# Design review: an antibody Fv against a Toxicofera ASC protein

The starting Fv covered a mostly helical surface of the target, where charged side chains lay among hydrophobic patches and exposed loop backbone. The target was isoform X1 of apoptosis-associated speck-like protein containing a CARD (ASC), from Toxicofera. All structures and outcomes here were computed, and none was measured.

Target sequence: MAKSVRSCLSEALENLTDTELEKFKAKLNEFPVKEGFSNIPRGPLQKASALKLSDLLVSYYCQDYAVEVAAKVLSDSNCKPQAQKLLRDTGKDASNSVQEPVPQLSTHSRQAGNQPSSSSHRHFIDQFREQLIQRTATVEQVLDKLLQKSIINEGQYQEICSKETNQAKMRELYKLVPSWNDHCKDQMKNALKDVNPYLVKDLEGK

Starting design: VH: EVQLLESGGGLVQPGGSLRLSCAASGFTSKSNWASWVRQAPGKGLEWVSAINGKGDGTYYADSVKGRFTISRDNSKNTLYLQMNSLRAEDTAVYYCAKDYKDREYWGQGTLVTVSS VL: DIQMTQSPSSLSASVGDRVTITCRASQSVGYMVNWYQQKPGKAPKLLIYAARFLLSGVPSRFSGSGSGTDFTLTISSLQPEDFATYYCQQESDDGTYTFGQGTKVEIK

Numbering runs sequentially along each chain. Initially, VH D99 and E104 formed salt bridges with target K52, while VH W33 and VL Y97 flanked target K47. VL residues also covered target P41 to P44 and D55 to Y60.

## 1. VH W33Y and VL Y31I

The variant with VH W33Y and VL Y31I was predicted to bind far more weakly than the starting design. VH W33 had rested on target Q46 and K47, hydrogen-bonding to the Q46 backbone, and VL Y31 had lain against target Y60. Shrinking both aromatics may have removed needed surface, but no reliable pose emerged to show this.

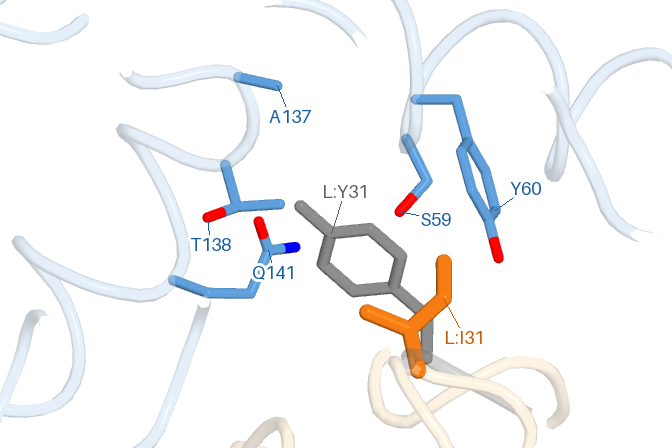
VL Y31I overlaid on the earlier pose, with the old side chain gray, the new one orange and target residues, including S59 and Y60, blue. Dashes in these pictures mark polar contacts in a single prediction; the text goes by what most predictions agree on, which may be fewer bonds.

## 2. VL Y31N and Y97F

Predicted binding after VL Y31N and Y97F was far worse than that of the starting design. The mutations removed the ring beside target Y60 and the hydroxyl near target K47. The complex could not be modelled with confidence, leaving the cause unresolved.

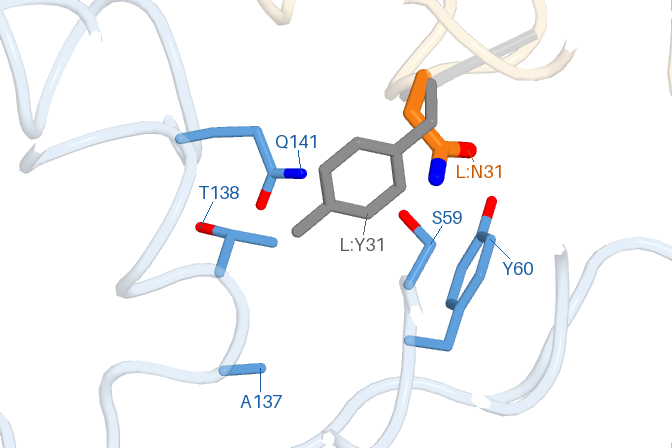
VL Y31N overlaid on the earlier pose, near target S59 and Y60.

## 3. VL Y31P and F53N

Introducing VL Y31P and F53N raised the predicted affinity, making this variant the current lead. Proline kept the contact with target Y60 and added S59, perhaps also stiffening CDR-L1. In CDR-L2, asparagine stayed against target D55 and replaced packing on S59 with a hydrogen bond. The pose shifted, giving VL E91 a salt bridge to target K47, although VL D93 lost bonds to the target backbone. Neither mutation could be credited alone.

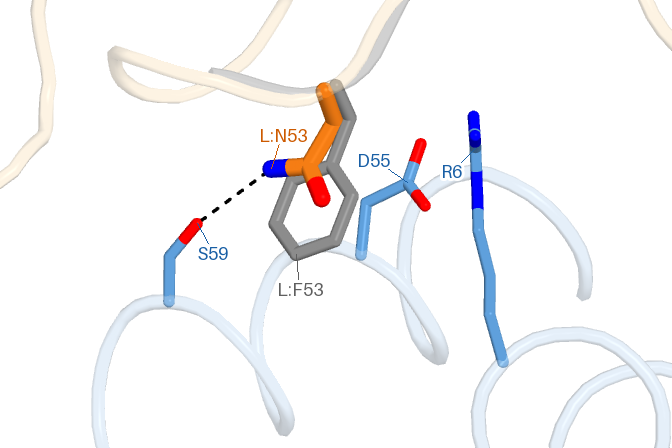
VL F53N near target R6, D55 and S59, with the old binder overlaid on the new pose.

## 4. VL N53F and Y97E

The variant with VL N53F and Y97E was the stronger predicted binder and became the current lead. The restored phenylalanine gave up the hydrogen bond to target S59 but spread across R6, D55, V58 and S59. In CDR-L3, glutamate turned a hydrogen bond with target K47 into a salt bridge, a plausible benefit beside an exposed lysine. The Fv also moved, bonding VH D99 to target S49 and VH S29 to target D18.

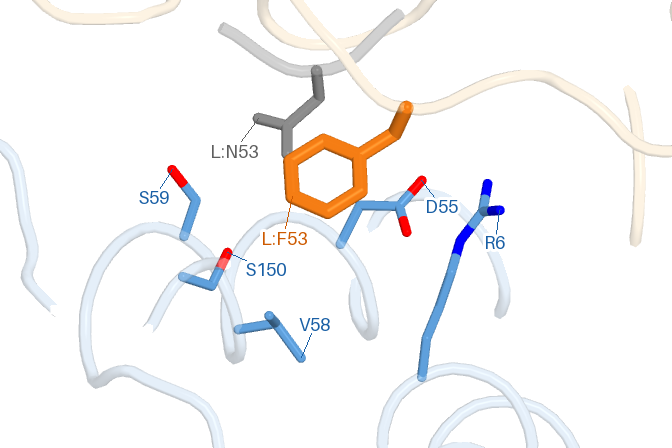
VL N53F among target R6, D55, V58 and S59.

## 5. VH D99T and VL R52K

Modelled binding after VH D99T and VL R52K was worse than that of the current lead. VH D99 in CDR-H3 had engaged target S49 and K52, while VL R52 in CDR-L2 had hydrogen-bonded to target S150 and the L147 and Q148 backbone. Neither replacement held a lasting contact. Threonine lacks the charge for a salt bridge, and lysine probably could not reproduce arginine's spread of donors.

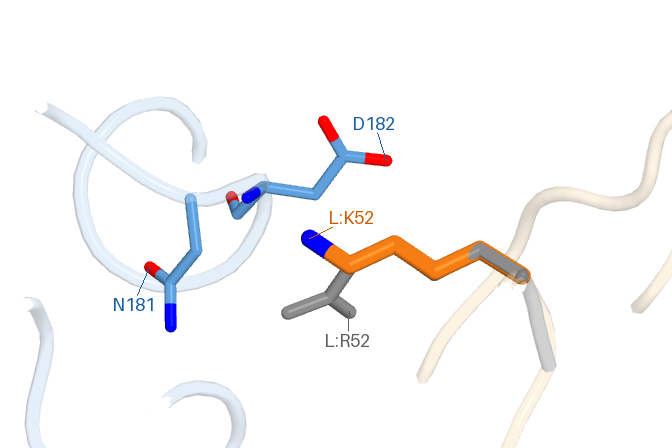
VL R52K near target N181 and D182, with the old binder overlaid on the new pose.

## 6. VH W33F and VL P31Y

Introducing VH W33F and VL P31Y lowered the expected affinity. Phenylalanine still covered target Q46 and K47, and tyrosine reached beyond target Y60 to S59, N181 and H183. However, the pose shifted and VL R52 lost its hold on target L147 and Q148, which may have outweighed the added contacts.

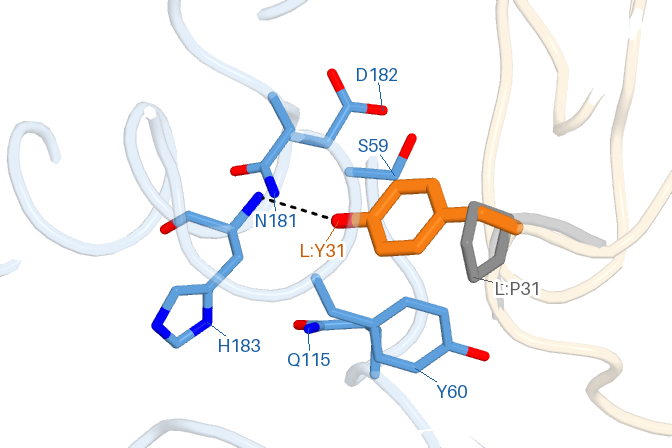
VL P31Y near target S59, Y60, N181 and H183, with the old binder overlaid on the new pose.

## 7. VL P31A and D93E

The variant with VL P31A and D93E was computed to bind more weakly than the current lead. Alanine still touched target Y60, and the longer acid in CDR-L3 gained a salt bridge to target R42. Yet the Fv moved, breaking hydrogen bonds from VH D99 to target S49 and from VL R52 to target Q148. The local gain apparently did not cover those losses.

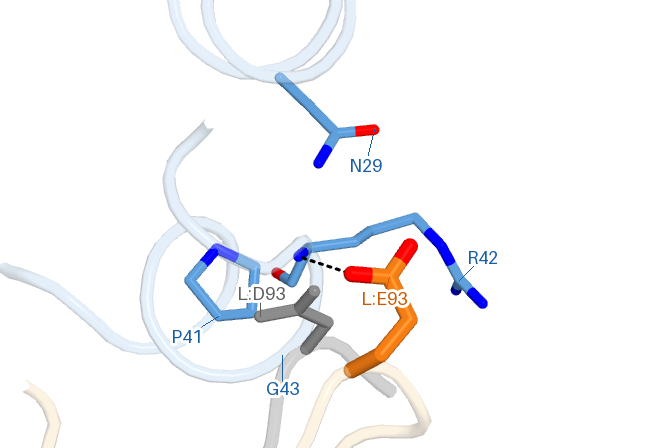
VL D93E near target P41, R42 and G43, with the old binder overlaid on the new pose.

## 8. VH S29F and S31G

Predicted binding after VH S29F and S31G fell below that of the current lead. Both CDR-H1 serines had hydrogen-bonded to target D18, and neither replacement side chain could do so. Phenylalanine found no stable partner, while glycine only grazed target D18 and E22. In the altered pose, VH D99 and K101 also lost their bonds to target S49.

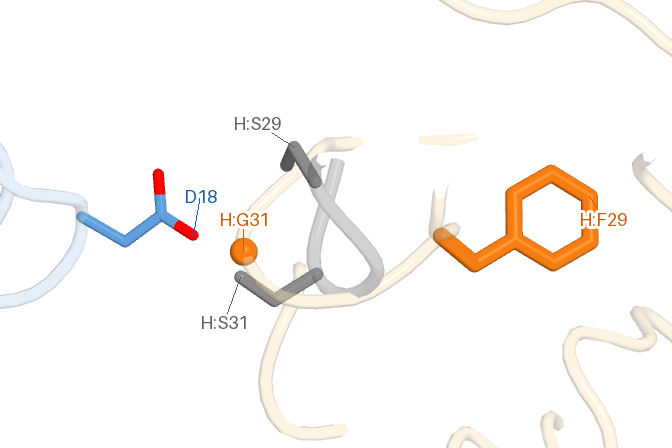
VH S29F and S31G near target D18, with the old binder overlaid on the new pose.

## 9. VL P31F and R52Y

Introducing VL P31F and R52Y reduced the modelled affinity. Phenylalanine added target S59 and H183 to the Y60 contact, but tyrosine settled against target D182, abandoning arginine's bonds to L147, Q148 and S150. Bonds to target S49 were also lost as the pose changed. Together with variant 5, this suggested that arginine suited VL position 52, though it was never mutated alone.

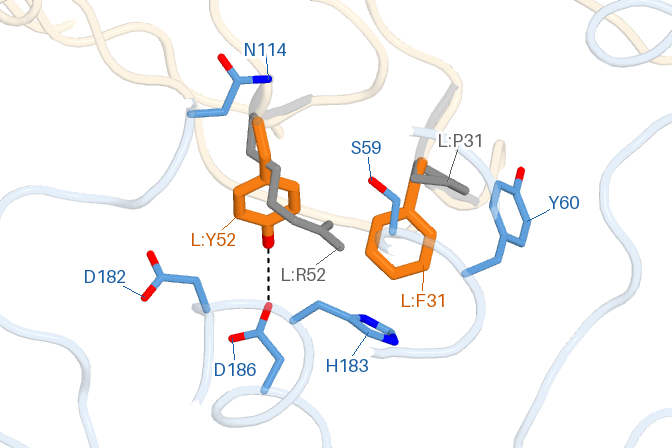
VL R52Y and P31F near target S59, Y60, D182 and H183, with the old binder overlaid on the new pose.

## 10. VL F53Y and S56R

The variant with VL F53Y and S56R was predicted to bind about as well as the current lead and was not kept. Tyrosine retained target D55 and S59, trading contact with R6 and V58 for a hydrogen bond to S150, apparently an even exchange. Serine had made no steady contact, and arginine merely brushed target L51.

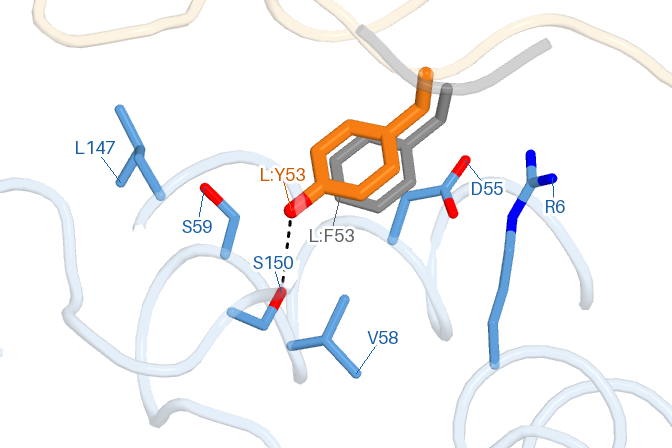
VL F53Y among target R6, D55, V58, S59 and S150.

## 11. VL L54M and T96S

Expected binding after VL L54M and T96S was on par with the current lead, which stayed in place. VL position 54 bonded to target R6 through its backbone, which methionine preserved. Serine, like threonine, only skimmed target K47. VH S29 lost its bond to target D18 without evident cost.

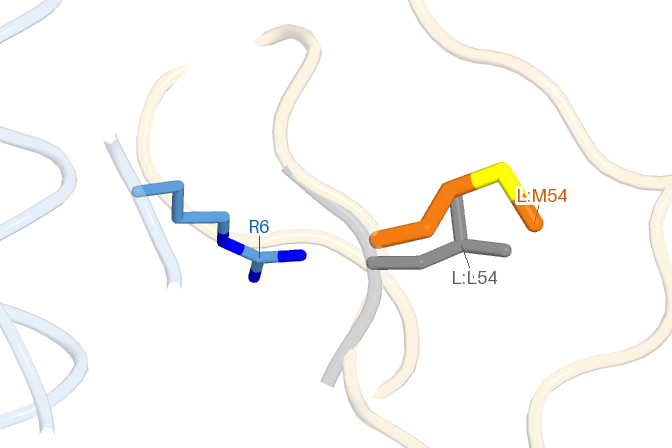
VL L54M beside target R6.

## 12. VL Y49Q and D93I

Introducing VL Y49Q and D93I sharply lowered the predicted affinity. The framework tyrosine had lain across target K52, D55 and L56, and the aspartate had sat against target P41 with a backbone bond to G43. Losing a central ring or putting a branched hydrophobe beside that loop could each have been costly, but there was no trustworthy pose to inspect.

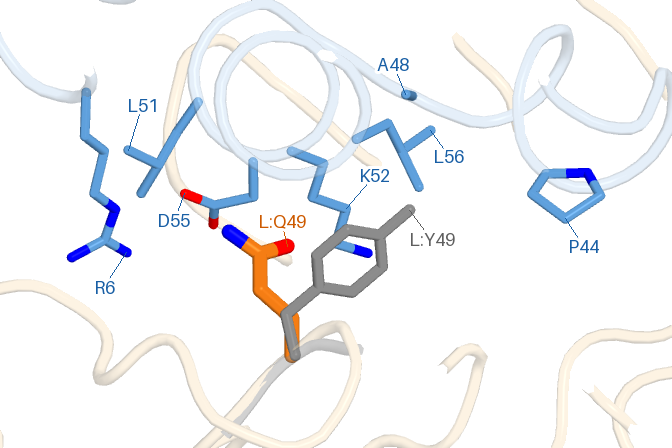
VL Y49Q overlaid on the earlier pose, near target K52, D55 and L56.

## 13. VL G95F and T96S

The variant with VL G95F and T96S was predicted to bind more strongly and became the current lead. Glycine had scarcely reached target G43 and K47, whereas phenylalanine covered R42, G43 and Q46. Both mutated CDR-L3 residues now bonded to target K47 through their backbones, and VH Y100 gained a bond to target S49. Since T96S had appeared in the neutral variant 11, the new ring was the likelier cause, although it was not tested alone.

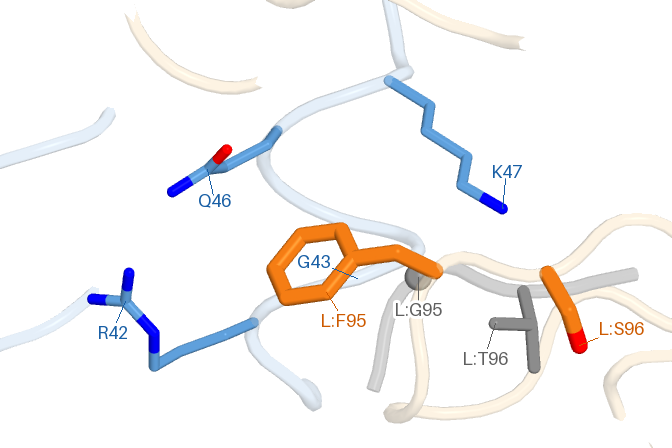
VL G95F and T96S beside target R42, G43, Q46 and K47.

## 14. VH D102I and VL S96L

Computed binding after VH D102I and VL S96L roughly matched the current lead, so neither was retained. In CDR-H3, aspartate had been marginally in touch with target E14 and L51, and isoleucine packed against L51. Leucine kept the backbone bond to target K47. Lost bonds from VH Y100 and VL F95 may have offset the added packing.

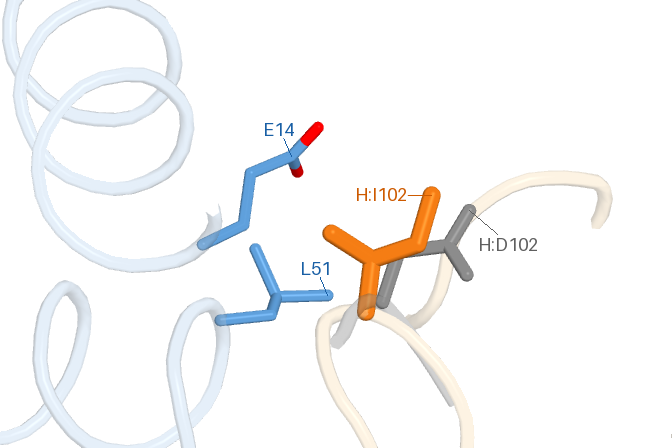
VH D102I near target E14 and L51.

## 15. VH S29P and D102E

Introducing VH S29P and D102E lowered the predicted affinity. Proline, like serine in the current lead, hardly engaged target D18, but neighboring VH K30 lost its backbone bond to that residue. Glutamate reached target L51 while carrying its negative charge close to target E14, a likely repulsion that the shorter aspartate and neutral isoleucine had avoided.

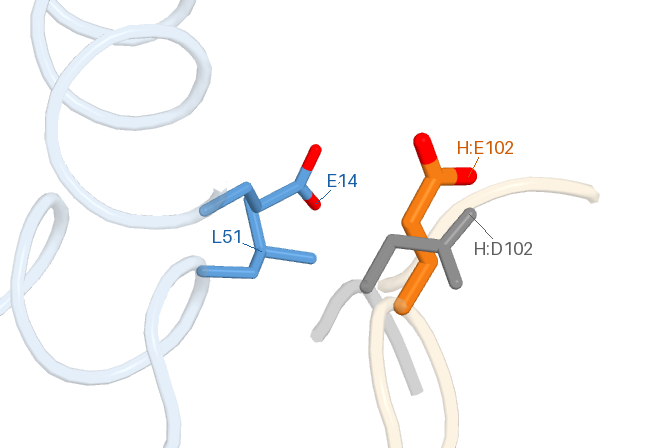
VH D102E near target E14 and L51.

## The final design

Variant 13 was the best overall, with a confidently modelled interface and far better predicted binding than the start. It carried VL Y31P, Y97E, G95F and T96S.

Final design: VH: EVQLLESGGGLVQPGGSLRLSCAASGFTSKSNWASWVRQAPGKGLEWVSAINGKGDGTYYADSVKGRFTISRDNSKNTLYLQMNSLRAEDTAVYYCAKDYKDREYWGQGTLVTVSS VL: DIQMTQSPSSLSASVGDRVTITCRASQSVGPMVNWYQQKPGKAPKLLIYAARFLLSGVPSRFSGSGSGTDFTLTISSLQPEDFATYYCQQESDDFSETFGQGTKVEIK

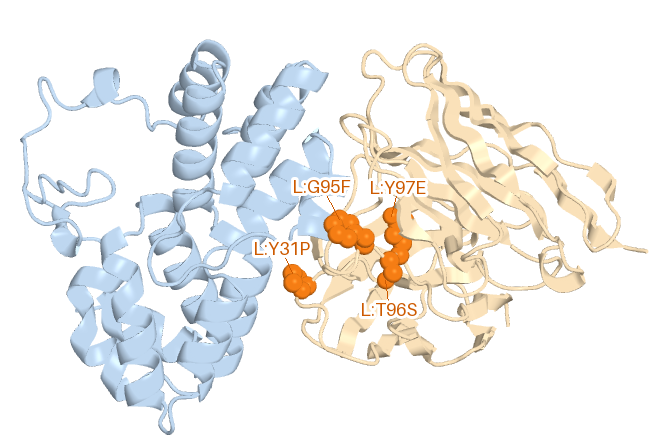
The final complex, with the target pale blue, the binder pale orange and side chains that differ from the start as orange spheres.

## What this target wants from a binder

The predictions favored acids around the target's lysines: VL E91 and E97 at K47, and VH D99 and E104 at K52. They favored aromatic cover from VH W33 on target Q46 and K47, VL Y49 on target K52 to L56, VL F95 on target R42 to Q46, and phenylalanine or tyrosine at VL 53 on target D55 and S59. Around this core, the preferred residues were compact VL P31 against target Y60, VL D93 beside target G43, VL R52 at target L147 and Q148, and VH S31 donating to target D18.

The predictions argued against a longer acid near target E14, against stripping the central aromatics, and against new contacts that displaced the Fv from target S49 or Q148. Because mutations came in pairs, these single-position preferences remain inferences.